Biochemist: A tyrosine at the end of a helix stands out on this target, a bacterial DUF3592 domain-containing protein. We have a helical minibinder of 93 residues for it.

The target sequence: MRLKNYIIIAVLIYGGVAGVRLGTPYIRNKIFSHEMGIQAHLMNYGTVIRARNRLLDSARGYKVPVNGDNLVVVKDEERGLIRVEAKYSMTVTVPFGLYSYTWYFHPVVLEKIPPKPQRSF

The starting binder: RIIIIIIAIDFAEDIIEFLEFIFVDIVYKFFKRRIYREDERRRRRYDRDDEERFRYLERRVRRYRRRIRRYLRYLREILRPILISIIIIIIIA

Predicted structure:
Amino acid sequence: MRLKNYIIIAVLIYGGVAGVRLGTPYIRNKIFSHEMGIQAHLMNYGTVIRARNRLLDSARGYKVPVNGDNLVVVKDEERGLIRVEAKYSMTVTVPFGLYSYTWYFHPVVLEKIPPKPQRSF
Amino acid sequence: RIIIIIIAIDFAEDIIEFLEFIFVDIVYKFFKRRIYREDERRRRRYDRDDEERFRYLERRVRRYRRRIRRYLRYLREILRPILISIIIIIIIA
Repeated sequence: MRLKNYIIIAVLIYGGVAGVRLGTPYIRNKIFSHEMGIQAHLMNYGTVIRARNRLLDSARGYKVPVNGDNLVVVKDEERGLIRVEAKYSMTVTVPFGLYSYTWYFHPVVLEKIPPKPQRSF
Repeated sequence: RIIIIIIAIDFAEDIIEFLEFIFVDIVYKFFKRRIYREDERRRRRYDRDDEERFRYLERRVRRYRRRIRRYLRYLREILRPILISIIIIIIIA
């Protein structure tokens, strides 16, 4: 009677935590992608180096495995585009080590550089 | 015993981290839209130095990050003991 209910509750708790663990890398990627968008927008008025350094700092803060080797930050004024791109993976394991899954992420942000008003002579 | 407490802490940390990241995602989405709209309005006024726009936007982003960190600290302080207690009660009961 109570043992059956206890087993059901234990299975639900385990499934919930397993789901949370499997889903956390997805949310981390979404947060980092938002930061990529903010830094891409700031790059219109700042430097590429400053934006790159801020993104590396943010990756450390959100525990995203992004470093100088897998982060691309480019301001292409010829095409009028800012491109911020990262490629990385995150491996997660459910409680008790019964299953492991590897997330593969390739977030890309493109920001259009607005034409700068030409000052009169 | 000790094992149950360790499991409860581990589960609580996973749940808290997930909730914190969901909160951050929602807040980022809201503030990102606000920053873009505010920058668009200022751009329409023209005659702005790029350095002035950068300093303004960076200051807004910095305030937003500081506010997020403050909310996360309060959230963690409140939720952590509650979740650990709930998980321990369920496991023991």

Structural biologist: That is the target's Tyr45, and the site runs from it back along a helical stretch of greasy and charged side chains. All the structures here are computed, so every effect on binding is a prediction, not a measurement. Substitutions refer to the binder, and each variant is compared with the parent sequence, the best design so far.

Biochemist: Does D25F/D47S make this a better binder?

Structural biologist: No, a worse one by prediction. Binder Asp25 forms a salt bridge with target Lys30 and a hydrogen bond with target His34, and phenylalanine can do neither. Binder Asp47, in a loop, only grazes the target. The variant has no reliable pose, so blaming those lost polar bonds is an inference.

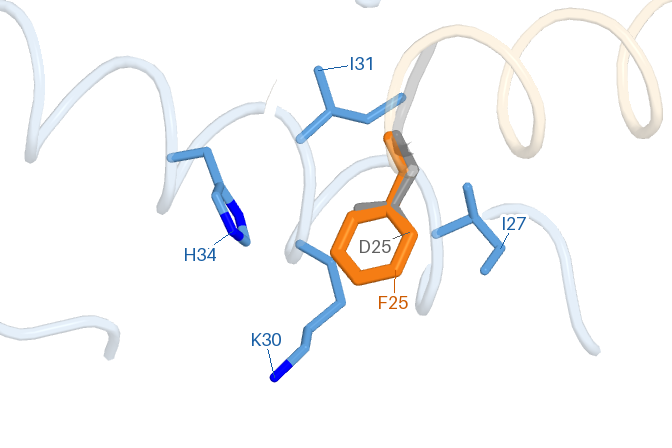
D25F near target Ile27, Lys30, Ile31 and His34, with the old side chain gray, the new one orange and target residues blue. These views use one predicted model apiece and draw its polar contacts as dashes; the text counts only contacts that most of the models share.

Biochemist: Would D10S/F54Y hurt the binder's grip?

Structural biologist: No, predicted binding holds steady. Binder Ser10 gives up the salt bridge to target Arg21. On the second helix, Tyr54 keeps the phenylalanine's contacts with target Tyr45, Gly46 and Arg50 and adds Leu42. Either both changes are mild or they cancel, and the parent sequence stays.

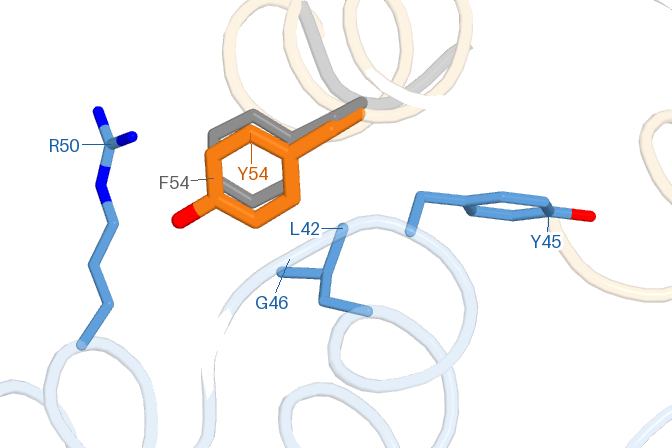
F54Y beside target Leu42, Tyr45, Gly46 and Arg50.

Biochemist: If D14Q/R65D were made, would it lose grip?

Structural biologist: Yes, its modelled grip would loosen greatly. Binder Asp14 pairs with target Arg21, and binder Arg65 with target Glu35. Glutamine removes one charge, while aspartate reverses the other and could repel Glu35. With no dependable pose for the variant, I can't say which matters more.

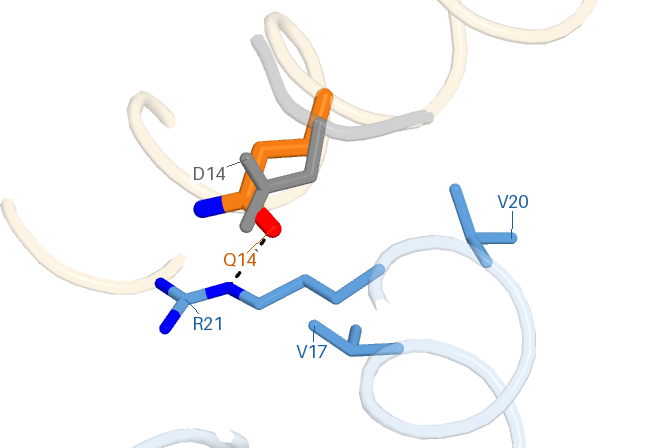
D14Q with target Val17, Val20 and Arg21.

Biochemist: Up, down or flat: how does F11W/V24T/R53Q affect binding?

Structural biologist: Up, in the prediction, and this becomes the parent sequence. Binder Trp11 keeps the phenylalanine's contacts with target Ile13, Val17 and Pro95, and also reaches Tyr14 and Phe96. Binder Thr24 and Gln53 still lie against target Ile31 and Tyr45, respectively. The larger ring plausibly covers more greasy surface, though its effect isn't isolated.

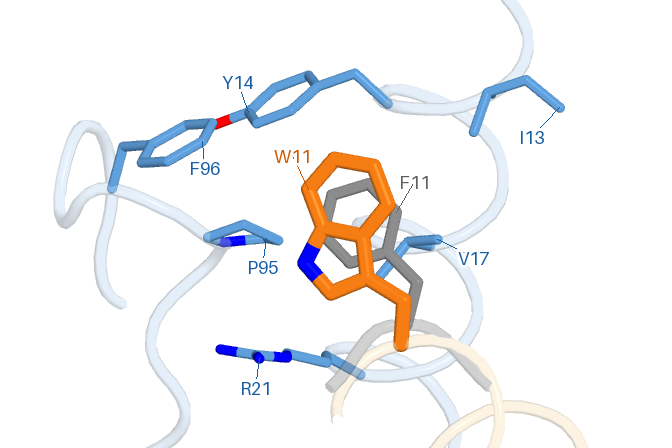
F11W among target Ile13, Tyr14, Val17, Pro95 and Phe96.

Biochemist: How would you rate Y28R/F54M?

Structural biologist: Most likely very harmful to predicted binding. Binder Arg28 gains a salt bridge with target Glu35 but loses the tyrosine's packing against target Ile31 and His34. Binder Met54 keeps target Leu42 and Tyr45 but lets go of Gly46 and Arg50. I infer that the new ion pair can't repay the surface those rings covered.

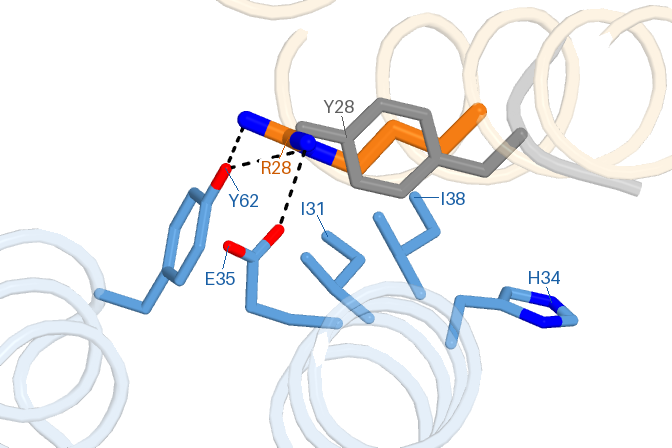
Y28R with target Ile31, His34, Glu35 and Tyr62.

Biochemist: Suppose F21A were present. Would this be a poorer binder?

Structural biologist: No, it's predicted to be a better one, and the substitution carries forward. Binder Phe21, on the first helix, touches target Thr24, Ile27, Arg28 and Ile31, whereas alanine touches only Ile27. Meanwhile, binder Tyr28 leaves target Ile31 and hydrogen-bonds to Glu35. Perhaps the bulky ring keeps the helices from settling together. More contact isn't always a better fit.

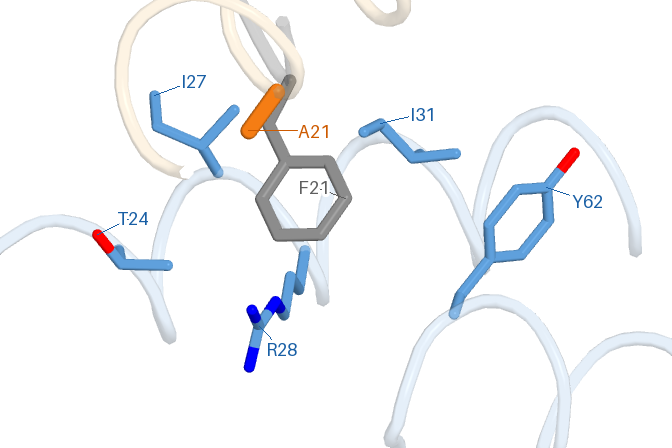
F21A facing target Thr24, Ile27, Arg28 and Ile31.

Biochemist: Does D14E/R43L/Q53D improve the binder?

Structural biologist: No, the model makes it worse. Binder Glu14 keeps the bridge to target Arg21, and Asp53 stays against target Tyr45. Leu43 packs near the same tyrosine but can't supply the arginine's hydrogen bond to it. Binder Tyr28 also loses target Glu35, and binder Arg48 approaches the like-charged target Lys116. Any of these could contribute.

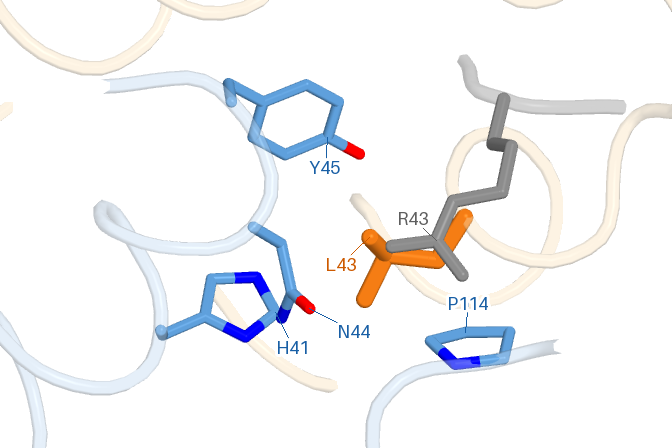
R43L near target Asn44, Tyr45 and Pro114, with the old binder laid onto the new pose.

Biochemist: Would T24I/Y36F/L57Q hurt its grip?

Structural biologist: Yes, it's expected to weaken binding. Binder Ile24 adds contact with target Tyr62. Phe36 stays on target His41 but, lacking a hydroxyl, drops the hydrogen bonds to target Glu111 and the Gly37 backbone. Binder Gln57 keeps target Leu42 and loses Tyr45. A polar amide may suit that hydrophobic spot poorly, but the causes can't be separated.

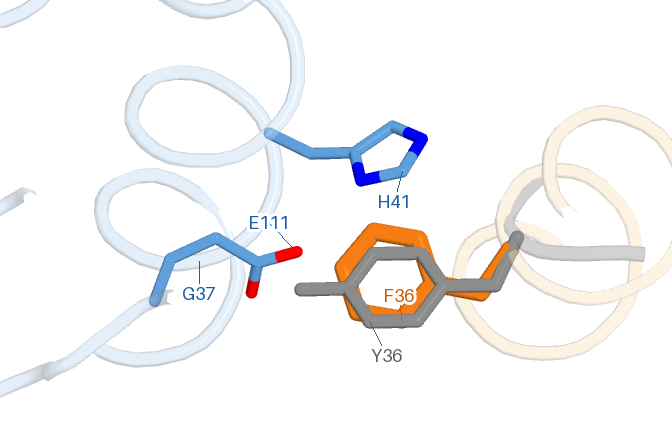
Y36F with target Gly37, His41 and Glu111.

Biochemist: If A21K/I90V were made, would it lose grip?

Structural biologist: Yes, its predicted grip would loosen. Binder Lys21 reaches target Ile31 as well as Ile27, putting a long, charged side chain against greasy ones, and binder Glu17 loses its bridge to target Lys63. Binder Val90 actually gains contacts, with target Tyr6, Ile9 and Ala10. I suspect renewed bulk at position 21, which would fit the alanine result.

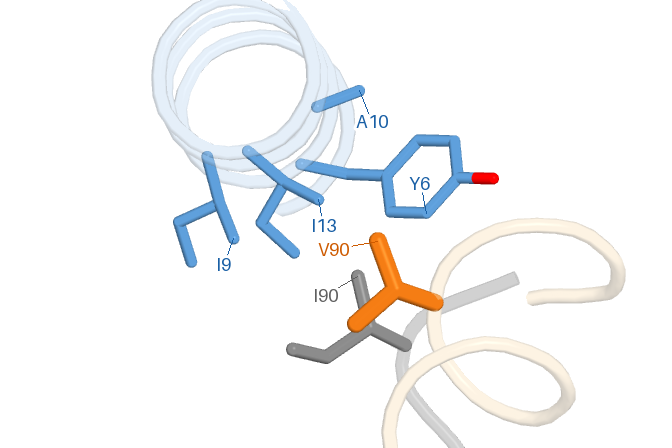
I90V near target Tyr6, Ile9, Ala10 and Ile13.

Biochemist: Up, down or flat for W11L/Y28M/D39S?

Structural biologist: Flat, as computed, so the parent sequence is unchanged. Binder Leu11 retains only target Val17. Met28 packs against target His34, Glu35 and Tyr62 without the tyrosine's hydrogen bonds, and Ser39 still hydrogen-bonds to target His41 and Tyr45. Either the lost contacts are dispensable or a gain masks their cost.

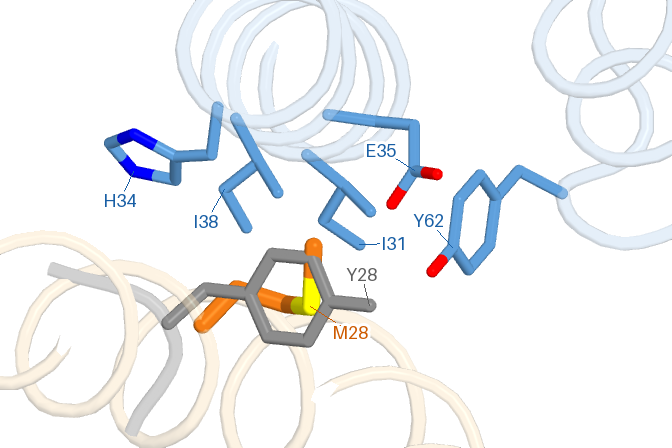
Y28M beside target His34, Glu35, Ile38 and Tyr62.

Biochemist: How do you rate D10N/L57Y/E58K?

Structural biologist: Most likely harmful, by the modelling. Binder Asn10 loses target Arg21, although serine there was tolerated. Tyr57 keeps target Leu42 and Tyr45, and Lys58 makes no lasting contact. Elsewhere, binder Tyr28 and Arg43 lose their hydrogen bonds to target Glu35 and Tyr45. The larger side chain at 57 may disturb the fit, but that is a guess.

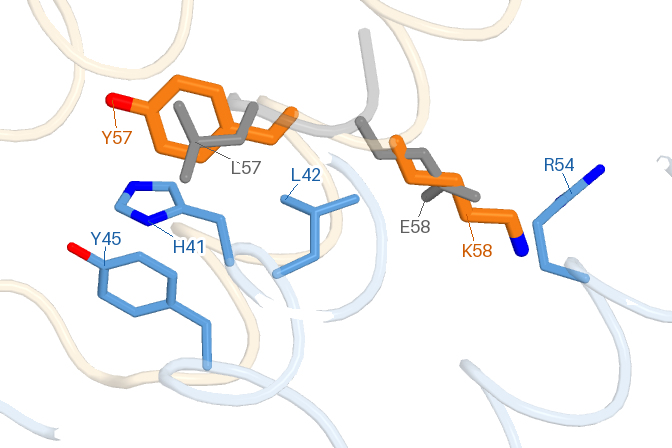
L57Y and E58K near target His41, Leu42, Tyr45 and Arg54.

Biochemist: Suppose D50V/F54D were present. Would it bind more poorly?

Structural biologist: Yes, that is the prediction. Binder Val50 stays on target Tyr45 but forfeits the aspartate's bridge to target Lys116. Binder Asp54 gains bridges to target Arg50 and Arg54 while losing the ring's packing on Leu42 and Arg50. Together with the tyrosine and methionine variants, this suggests that position 54 prefers an aromatic ring.

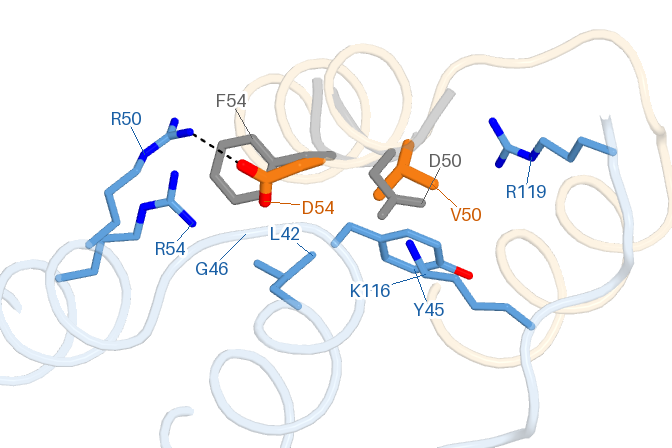
F54D and D50V with target Leu42, Tyr45, Arg50, Arg54 and Lys116.

Biochemist: Does W11G/D39L/D50I make a better binder?

Structural biologist: No, a far worse one in the model, with no trustworthy pose. Glycine removes binder Trp11's hydrophobic contacts and tends to destabilize helices. Leucine can't replace binder Asp39's hydrogen bonds to target His41 and Tyr45, and isoleucine removes the charge facing target Lys116. Each could be costly.

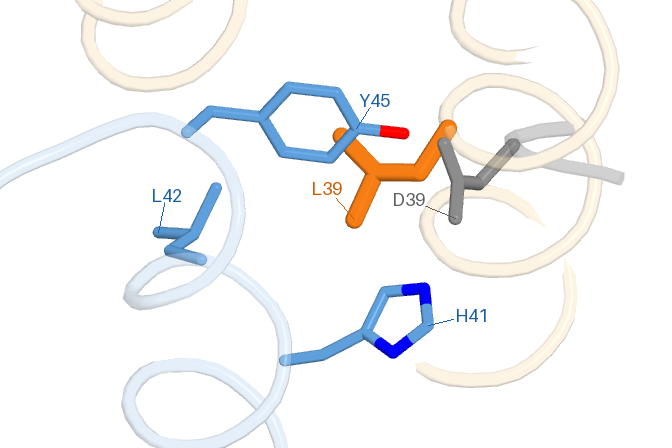
D39L with target His41, Leu42 and Tyr45.

Biochemist: Would I15L/D25H/Y28M hurt its grip?

Structural biologist: No, it should improve predicted binding, and we have a new parent sequence. Binder His25 loses the bridge to target Lys30, but keeps the hydrogen bond to target His34 and now packs against it too. Phenylalanine offered a ring without that bonding ability. Binder Met28 again lies on target His34, Glu35 and Tyr62, while Leu15 just brushes target Val20. No substitution earns the credit alone.

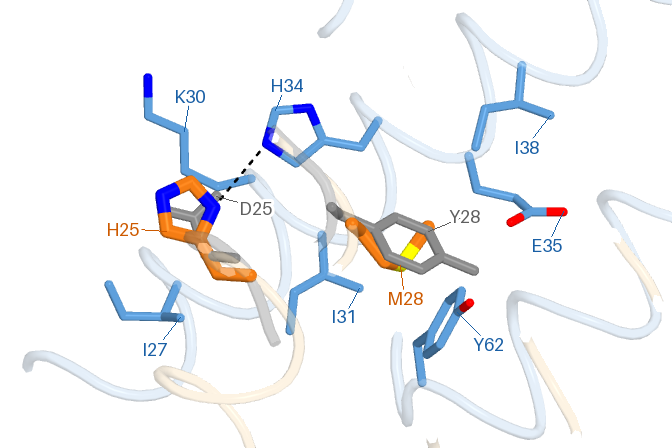
Y28M and D25H around target Lys30, Ile31, His34, Glu35 and Tyr62.

Biochemist: If R1S/Y36I were made, would it lose grip?

Structural biologist: No, its computed grip would tighten, and both join the parent sequence. Binder position 1 has no stable target contact either way. Ile36 keeps target His41 without the tyrosine's hydrogen bonds, and binder Lys32 gains target Gly37. So those bonds aren't essential, and their loss needn't explain the earlier Phe36 variant. The contacts don't clearly account for the gain.

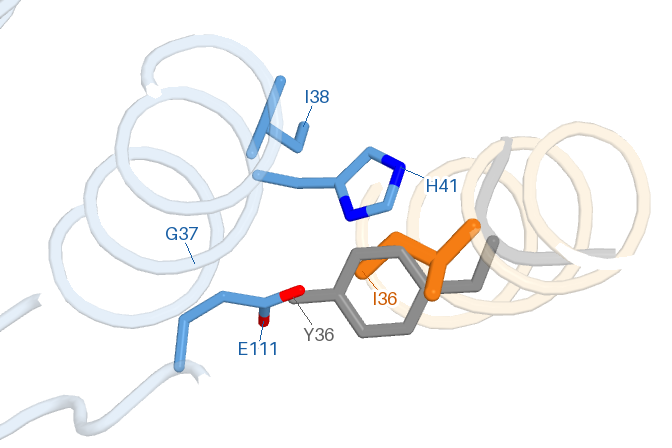
Y36I with target Gly37, Ile38, His41 and Glu111.

Biochemist: Up, down or flat for H25S/K29E/K32N?

Structural biologist: Flat by prediction, so none is adopted. Binder Ser25 sheds the histidine's packing yet still hydrogen-bonds to target His34. Glu29 stays against that residue, and Asn32 bonds to its backbone. Aspartate, histidine and serine at binder position 25 all make a hydrogen bond there, which I suspect matters more than size or charge.

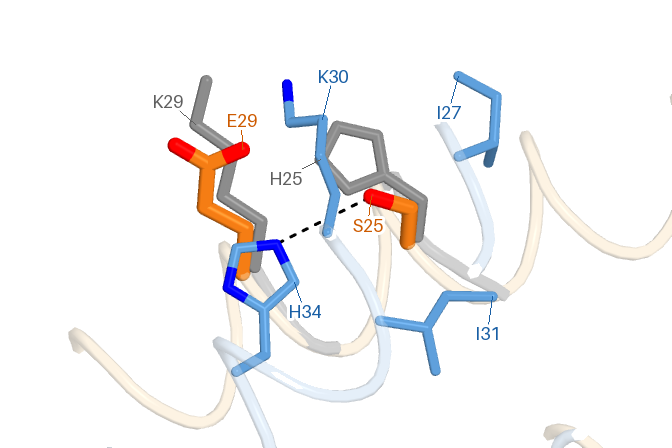
H25S and K29E near target Ile27, Lys30, Ile31 and His34.

Biochemist: How would you rate K29E alone?

Structural biologist: Most likely neutral for modelled binding, and it isn't kept. Lysine and glutamate both rest against target His34, though binder Lys32 loses touch with target Gly37. Reversing the charge does so little that this contact probably doesn't depend on it.

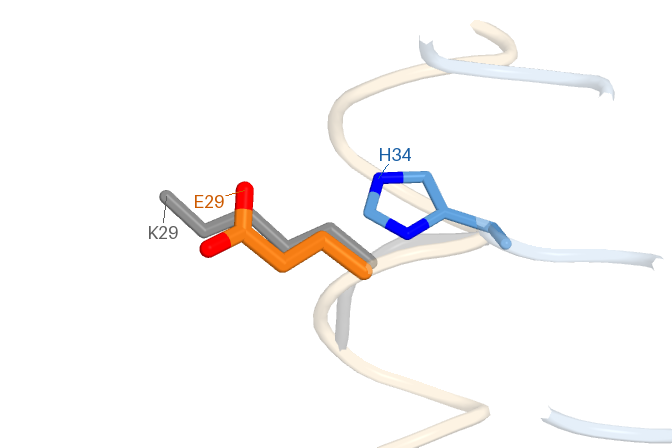
K29E beside target His34.

Biochemist: Suppose F18R/R43P/D50R were present. Would it be a poorer binder?

Structural biologist: Yes, it's predicted to be poorer. Binder Phe18 lies over target Val20, Gly23 and Thr24. Arginine there hydrogen-bonds to Thr24 but brings positive charge near target Arg21 and Arg28. Binder Pro43, a helix breaker, loses its target contacts, and binder Arg50 hardly reaches target Tyr45. Binder Trp11 also slips off target Pro95 and Phe96, so the damage seems widespread.

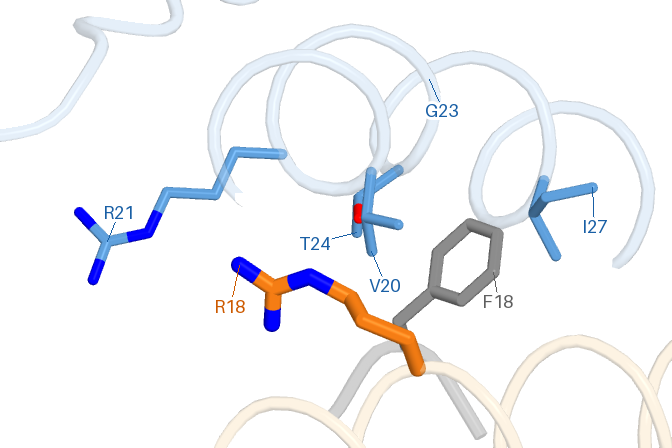
F18R with target Val20, Arg21, Gly23 and Thr24.

Biochemist: Does I4L/D39S make it a better binder?

Structural biologist: No, it's predicted to be no different, and the parent sequence stands. Binder position 4 has no lasting target contact. Ser39 loses some packing on target Tyr45 but keeps the hydrogen bonds to His41 and Tyr45. Given the leucine variant, those bonds seem more important than the charge.

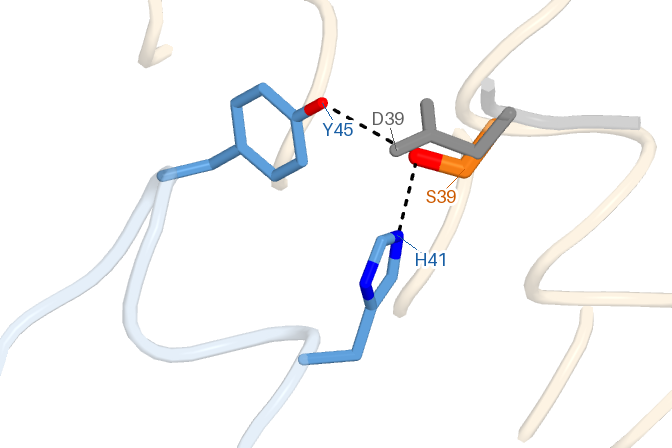
D39S with target His41 and Tyr45.

Biochemist: Which design comes out best overall?

Structural biologist: The one carrying R1S/F11W/I15L/F21A/V24T/D25H/Y28M/Y36I/R53Q. It is predicted to bind far better than the start, with a confidently modelled interface.

Its sequence: SIIIIIIAIDWAEDLIEFLEAIFTHIVMKFFKRRIIREDERRRRRYDRDDEEQFRYLERRVRRYRRRIRRYLRYLREILRPILISIIIIIIIA

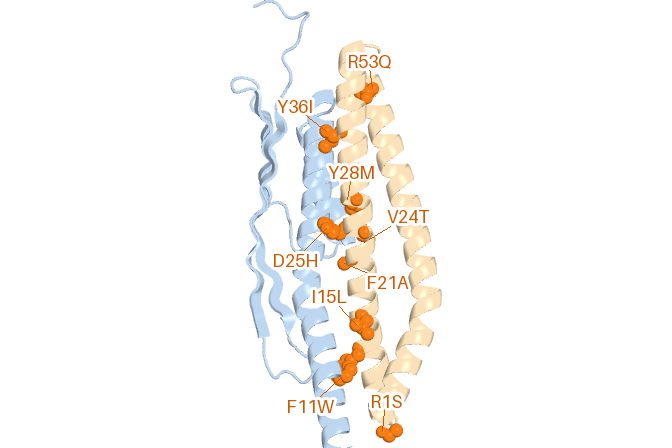
The final complex, with the target pale blue, the binder pale orange and the side chains that differ from the start as orange spheres.

Biochemist: What does this target want from a binder?

Structural biologist: The predictions favor a long helix matched to the changing surface, with a second helix helping to surround target Tyr45. At one end, they favor hydrophobic side chains at binder positions 11 and 18, tryptophan and phenylalanine in the best design, with Asp14 facing target Arg21. In the middle, they favor a small residue at binder position 21, a hydrogen-bonding partner for target His34 at 25, and methionine or tyrosine at 28. Binder Ile36 suits target His41, and Arg65 pairs with target Glu35. Around target Tyr45, the binder does best with a small polar residue at 39, Arg43, Asp50, an aromatic ring at 54 and Leu57.

They argue against bulk at binder position 21, positive charge at 18, glycine or proline in the contact helix, and purely hydrophobic residues at 25 or 39. Trading the rings at 28 or 54 for salt bridges also fares badly. Only the benefit of Ala21 and the tolerance of Glu29 rest on single substitutions, so the other preferences are inferred from combined changes.